Substitutions in a nanobody against an abasic site processing protein

The target is the abasic site processing protein from Comamonadaceae.

Target sequence: MNIQYLTSYDAPVCSNYVPVTDGDTLLAFFGVQRDFSGEAPPEAYPTDLAPFIRLVNGQRTADAGRFGLLPPWRREVRYGTHTYNARSETVHSLPSYKESWRYGLRCVIPAKAVYEPRYNDDGSNERWRIEKEDGTPFGVAGVYTEWVENGEEKFSFSMLTVNCDEHAFYSQFHAPGKEKRMPVFLDPEDYDTWMSCPVREAAGFFQQWPGPFNAFAEPRTPRVPKVPKAPQAPKADAVTKPPKPTPAPKPPPPPPAQGDLF

Starting nanobody, numbered sequentially along the chain: QVQLQESGGGLVQAGGSLRLSCAASAAIFSKAYMGWYRQAPGKERAAAAAAGPDGDTIAADSVKGRFTISRDNAKNTVYLQMNSLKPEDTAVYYCAAFEFTRPRGMYWGQGTQVTVSS

A model of the two together, with the target as the first chain:
């Protein structure tokens, strides 16, 4: 399919998340002075506007961008329903992402929590909220585009993902029998280096973050009124202590080409 | 100032062919994705095909195999060869240039009408 070639879209990893929108948290944990209350929804879905952070002249700068990367040849917002995640293994080569990668358009996406489906033994699933155990926000590695349209700056971004089949905590999410993916969560001390390092070094950040995580079931809020489901208690078996290994199948950096992909 | 000039539109019978051309200023051409968008009556403008500065091409599923985009770097011109035309291809076709390096921008031509009669 043409869209699969352009995006490698499969089942979504992190199709929605809780952005960091308040100015105090953005300042405290990301060093940016901006408040997005009223500009971004309290829960972001593909195509929603949400905060993202990039370097402009070496300075962290926060803007609202579309969650779902829009490459230069496809500026229709709906395209972002296929591009809100970018697989680290192919970000350098797929048409939707390769120019953002080549030109070093890397960002940090501030998230209080991400949502993933967890499948029960009977085949049913629940939406689970995943946070850092210490309650501080995630910084998710991403790639972005920026352009000017009708005199106004526009932005779009994609969350980078890695395989997590062997991650003792994160591998419990997503449908059985499918490859398991997790966002590339960064340590805070790495934000600036991630956004500024040479492209050939950036693939070194494609690691499974070991945790620790906190997670519990949190049902989706309906878009229109429905008969309420009974609330589910948080599961007592949530893993809060990670395995740690990052010996994960780190994809090799893209091979150096003669002035091509980095 | 970036300028894009389309030509080659017109009336054609179903099953026929047309070739659209778009000349761009040299300043933008070598660094831009050059593309063709179309807008049918009552519909949103949608991408049809694009060609990147490295020569890769992308076509929408609705036109794949029938439309071919190409670049002539010596003439700073992009072409859209449209074959096996159908009435649903009737639209205004816009040339577009998308600067991916700084400063980033979208530039549009005036559009050329393509009408496919049955």
């Amino acid at each position: 399919m043409n869209i699969q070639y352009l995006t490698s879209y499969d089942a979504p990893v992190c199709s929605n998340y809780v952005p960091v929108t308040d100015g105090d948290t953005l300042l405290a944990f990301f060093g940016v002075q901006r408040d997005f209350s009223g500009e971004a929804p309290p829960e972001a879905y593909p195509t929603d506007l949400a905060p993202f952070i990039r370097l402009v002249n070496g300075q962290r700068t926060a803007d609202a961008g579309r969650f779902g990367l829009l490459p230069p040849w496809r500026r229709e917002v709906r395209y972002g329903t296929h591009t809100y995640n970018a697989r680290s293994e192919t970000v350098h080569s797929l048409p939707s992402y390769k120019e953002s990668w080549r030109y070093g358009l890397r960002c940090v996406i501030p998230a209080k929590a991400v949502y993933e489906p967890r499948y029960n033994d009977d085949g049913s699933n629940e939406r689970w909220r995943i946070e850092k155990e210490d309650g501080t926000p995630f910084g998710v590695a991403g790639v972005y585009t920026e352009w000017v349209e009708n005199g106004e700056e526009k932005f779009s971004f994609s969350m980078l993902t890695v395989n997590c089949d062997e991650h003792a905590f994160y591998s419990q999410f997503h449908a059985p029998g499918k490859e398991k993916r997790m966002p590339v969560f960064l340590d805070p001390e790495d934000y600036d280096t991630w956004m500024s390092c040479p492209v050939r070094e950036a693939a070194g950040f494609f690691q499974q973050w070991p945790g620790p995580f906190n997670a519990f079931a949190e049902p989706r809020t309906p878009r229109v009124p429905k008969v309420p489901k009974a609330p589910q208690a948080p599961k007592a078996d949530a893993v809060t202590k990670p395995p740690k290994p990052t010996p994960a199948p780190k994809p090799p950096p893209p091979p150096p080409a003669q002035g091509d992909l980095f | 100032q970036v300028q894009l000039q389309e030509s080659g539109g017109g009336l054609v019978q179903a099953g026929g062919s047309l070739r659209l051309s778009c000349a761009a200023s040299a300043a933008i051409f070598s660094k831009a994705y050059m593309g063709w968008y179309r807008q049918a009556p009552g519909k949103e403008r949608a991408a049809a095909a694009a060609a990147g500065p490295d020569g890769d091409t992308i076509a929408a599923d609705s036109v794949k195999g029938r439309f071919t985009i190409s670049r002539d770097n010596a003439k700073n011109t992009v072409y859209l060869q449209m074959n096996s035309l159908k009435p649903e291809d009737t639209a205004v076709y816009y040339c577009a240039a998308f600067e991916f390096t700084r400063p980033r921008g979208m530039y549009w031509g005036q559009g050329t009408q393509v009408t496919v009669s049955s």

All structures and binding outcomes here are computed predictions, not measurements.

The first candidate carries F98L in the nanobody's CDR3. The starting design has no reliably modelled position on the target, so F98 has no assignable contacts. Predicted binding is essentially unchanged. The leucine variant is just as hard to place, and the starting design remains the current lead.

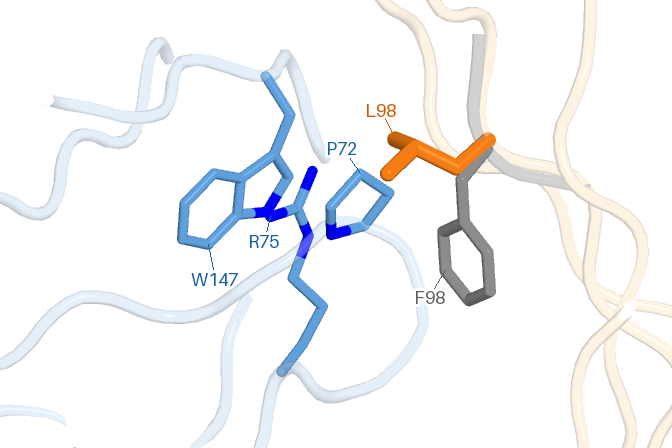
F98L near target P72, R75 and W147, with the old binder laid onto the new pose; the old side chain is gray, the new one orange and target residues blue. The close-ups each come from a single predicted structure, whose polar contacts are dashed; the discussion ignores those that don't recur across predictions.

I58T puts a small polar residue in CDR2, replacing an isoleucine whose partners are unknown. It is expected to reduce affinity and is dropped. The binding mode stays uncertain, so contacts offer no explanation.

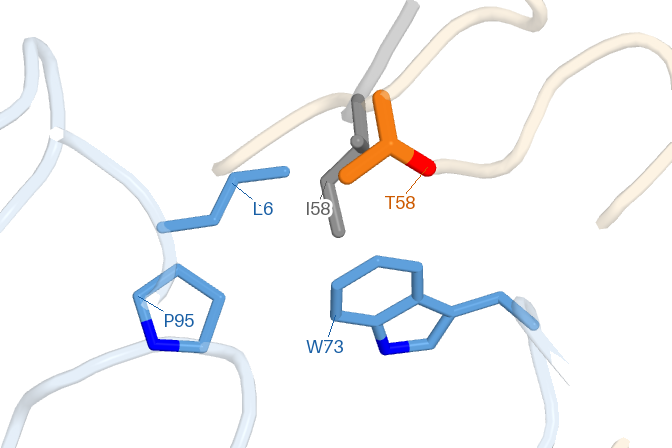
I58T with target L6, W73 and P95.

I58W replaces the same isoleucine with a large aromatic ring system. Predicted binding is weaker than for the current lead. Again no dependable pose emerges, and I58 stays.

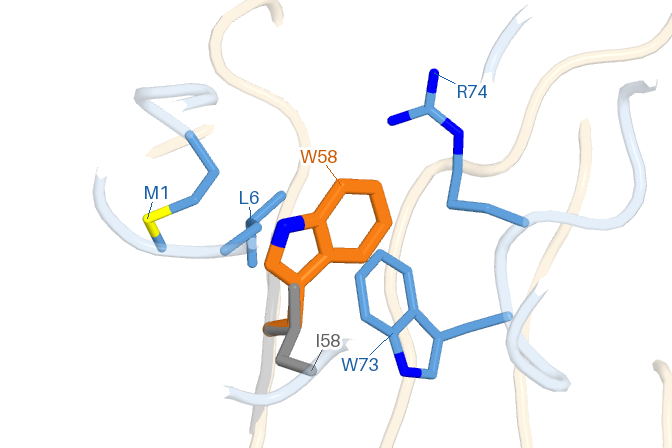
I58W with target M1, L6, W73 and R74, the old binder laid onto the new pose.

Y33R/D54S/F100Y changes one residue in each CDR, none with established contacts. This candidate is expected to be a weaker binder and is set aside. Its placement is unresolved, and the substitutions cannot be judged separately.

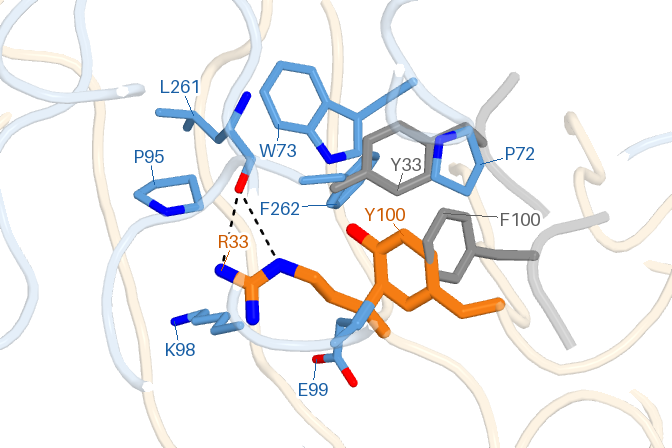
F100Y and Y33R with target P72, W73, P95, K98, E99, L261 and F262.

F100M replaces only the CDR3 phenylalanine, whose contacts are still undefined. It is expected to enhance affinity greatly and becomes the current lead. The nanobody now adopts a credible pose, with M100 against target P72 and the helix residues E99 and Y103. A flexible hydrophobic chain probably fits this spot more easily than a rigid ring.

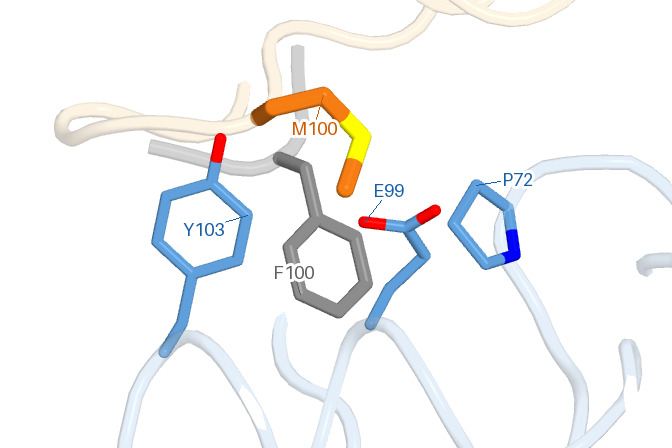
F100M with target P72, E99 and Y103, the old binder laid onto the new pose.

R104N alters a CDR3 arginine that lies against target L105 and E146, forms a salt bridge with E146, and hydrogen-bonds backbone to backbone with target V148. Predicted binding is much weaker, so R104 stays. The model no longer settles on a pose. Asparagine is short and neutral, and the lost reach and charge may be what held the loop against the target strand.

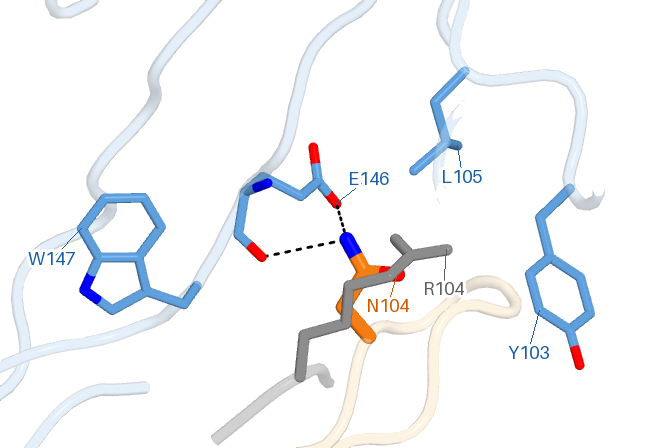
R104N with target Y103, L105, E146 and W147.

D54E/R102N/R104N combines that substitution with two others. In the current lead, CDR2 residue D54 forms a salt bridge with the target's R102, while the nanobody's own R102, like R104, pairs with target E146. The candidate is expected to be a far weaker binder and is discarded. It has no reliable pose, but R104N alone already has that effect, so little is learned about the other two.

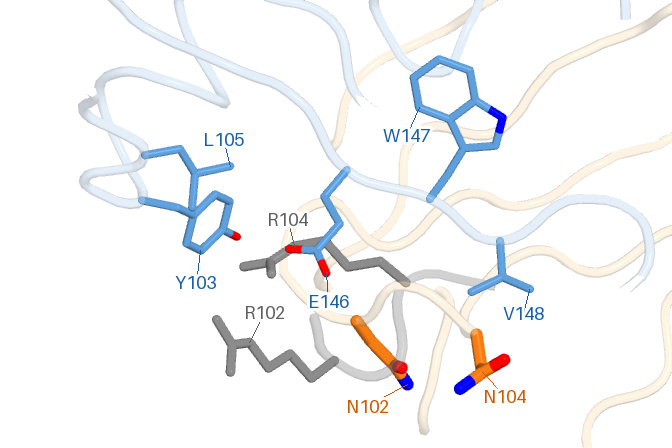
R104N and R102N with target Y103, L105, E146, W147 and V148.

A50G removes a CDR2 methyl group that rests on target W73. This is expected to reduce affinity sharply, and A50 is kept. The defined pose disappears. Glycine may leave a gap beside the tryptophan, or loosen the nanobody backbone there.

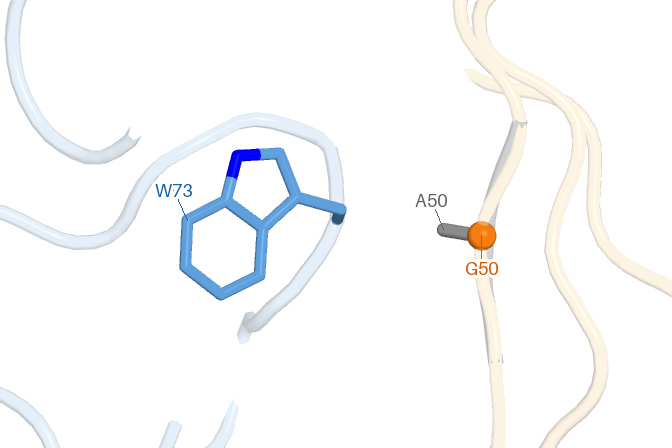
A50G with target W73, the variant laid onto the earlier design's pose.

A59V/T101Y enlarges two residues with marginal contacts: A59 in CDR2 grazes target M1 and F262, and T101 in CDR3 grazes target Y103. Predicted binding is weaker, and neither is retained. The pose shifts, V59 finds no lasting partner, and Y101 packs against and hydrogen-bonds to Y103. That added contact leaves the decline unexplained.

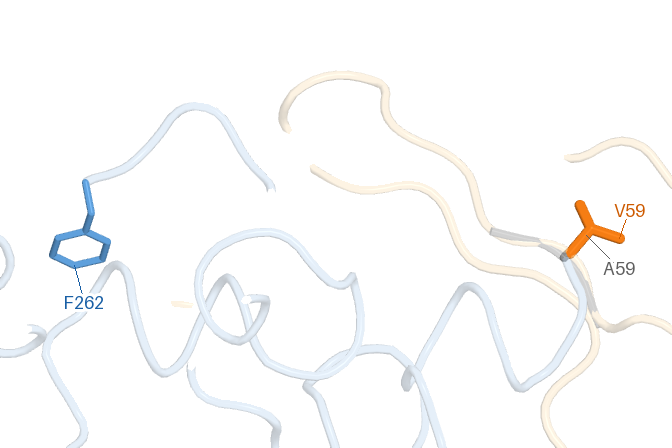
A59V with target F262.

I58Y/F98Y introduces tyrosines where I58 leans on target W73 and F98 sits against target P72, R75 and W147. The candidate is expected to be a stronger binder and becomes the current lead. In an adjusted pose, Y58 covers target L6 and P95 as well as W73. Y98 keeps the ring's packing and adds a hydrogen bond to the backbone of target E146. Nanobody Y33 gains a hydrogen bond to target E99 and W108 packs against target E149, although D54 comes close to the like-charged E99. Broader packing and the new hydroxyl bond plausibly help, but neither tyrosine is tested alone. Bulk by itself may not suffice at position 58, given the earlier tryptophan result in the starting design.

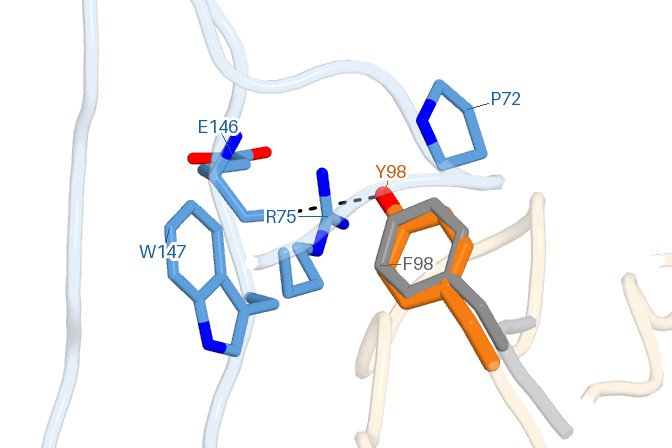
F98Y with target P72, R75, E146 and W147.

I28F/M100Y changes I28 in CDR1, which has no persistent target contact, and M100, which lies against target P72, E99 and Y103. Predicted binding is far weaker, and the current lead stands. F28 makes no lasting contact either, while Y100 keeps the methionine's partners and adds target L105. The nanobody shifts, gaining a Y37 hydrogen bond to the target P72 backbone and a D54 salt bridge with target K98. However, M106 loses its backbone bond to target V148 and its packing on E149, and W108 loses its hydrogen bond to E149. A ring at position 100 may pry CDR3 off this strand, consistent with the gain from F100M, though I28F could contribute.

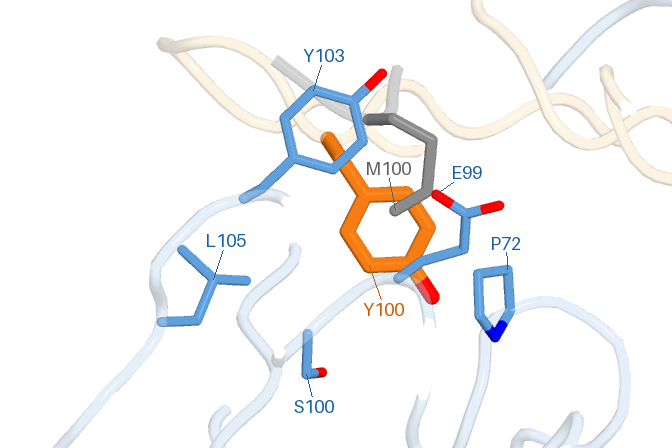
M100Y with target P72, E99, S100, Y103 and L105, the old binder laid onto the new pose.

D54R/D56E/R102K alters three charged nanobody residues. D54 pairs with target R102 while sitting near target E99, D56 in CDR2 pairs with target K98, and nanobody R102 pairs with target E146. The combination is expected to reduce affinity greatly and is not kept. R54 now presses against the target's R102, E56 approaches E99, and K102 only brushes E146. The like-charge pairings replacing salt bridges may be responsible, but no single substitution can be blamed.

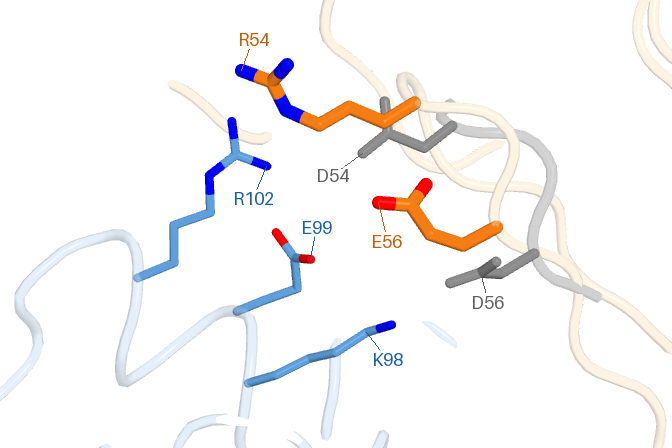
D54R and D56E with target K98, E99 and R102.

R104S shortens the arginine that engages target L105, E146 and V148. This candidate is expected to be a much weaker binder, so the arginine remains. Serine manages only a hydrogen bond to the E146 backbone. Nanobody M100 loses target P72, and M106 loses target R75 and E149. New bonds from nanobody Y37, D54 and R102 to target P72, K98 and Y144, respectively, apparently do not compensate. As with asparagine, a short neutral side chain seems unable to anchor CDR3.

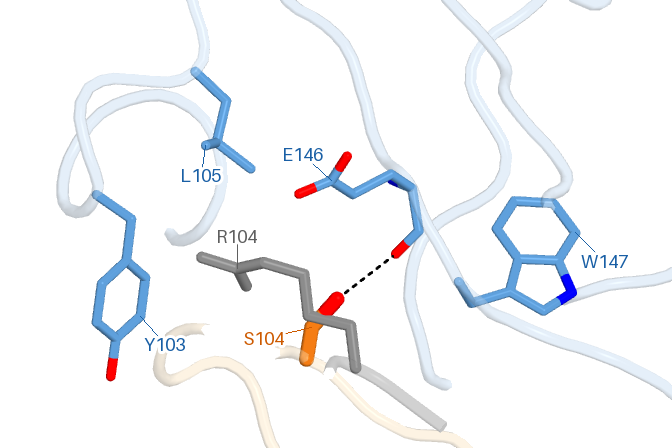
R104S with target Y103, L105, E146 and W147.

D56R/R102G/G105R replaces D56 and nanobody R102, which form salt bridges with target K98 and E146 respectively, and G105 in CDR3, which skims target V148. Predicted binding is stronger, making this the current lead. R56 sits near the like-charged K98, G102 has no stable contact, and R105 still only skims V148, so the new side chains do not explain the gain. The pose shifts: framework R45 forms a salt bridge with target E149, Y98 hydrogen-bonds to target R75, and D54 escapes target E99, while M100 leaves target P72. This repositioning may be the benefit, though it cannot be assigned to any one substitution.

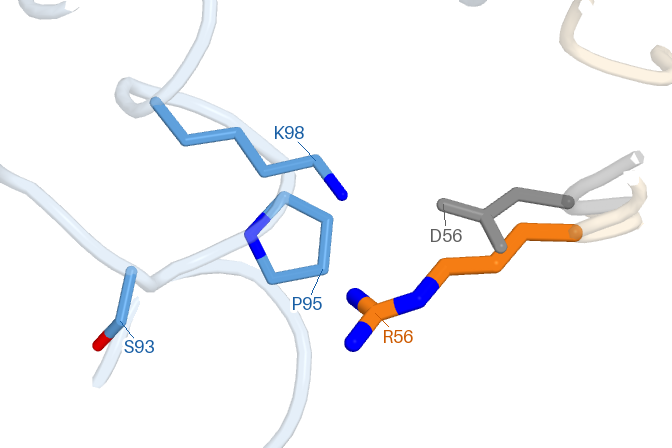
D56R with target S93, P95 and K98.

The best design overall carries D56R/I58Y/F98Y/F100M/R102G/G105R. It has a confidently modelled interface and is expected to bind far more strongly than the starting nanobody.

Final sequence: QVQLQESGGGLVQAGGSLRLSCAASAAIFSKAYMGWYRQAPGKERAAAAAAGPDGRTYAADSVKGRFTISRDNAKNTVYLQMNSLKPEDTAVYYCAAYEMTGPRRMYWGQGTQVTVSS

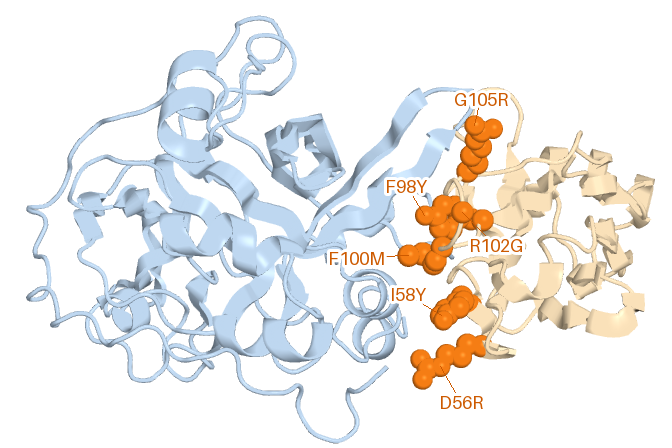
The whole final complex, with the target pale blue, the binder pale orange and side chains that differ from the start as orange spheres.

For this target, the predictions favor a CDR3 held along the E146–E149 strand. Nanobody position 104 needs arginine's length and charge to reach target L105 and E146, with R104 and M106 bonding to the V148 backbone and framework R45 and W108 engaging E149. Position 100 favors flexible methionine against target E99 and Y103.

Around the target's P72–E76 loop, the favored design keeps A50 against W73 and tyrosines at 33, 37, 58 and 98, whose rings provide packing and, at 33, 37 and 98, whose side chains also form hydrogen bonds. D54 supplies an acidic partner for target K98, though it is never varied alone, while the salt bridges from nanobody positions 56 and 102 appear dispensable. The predictions argue against short neutral residues at 104, glycine at 50, aromatic rings at 100, and assuming that an added contact improves the whole interface.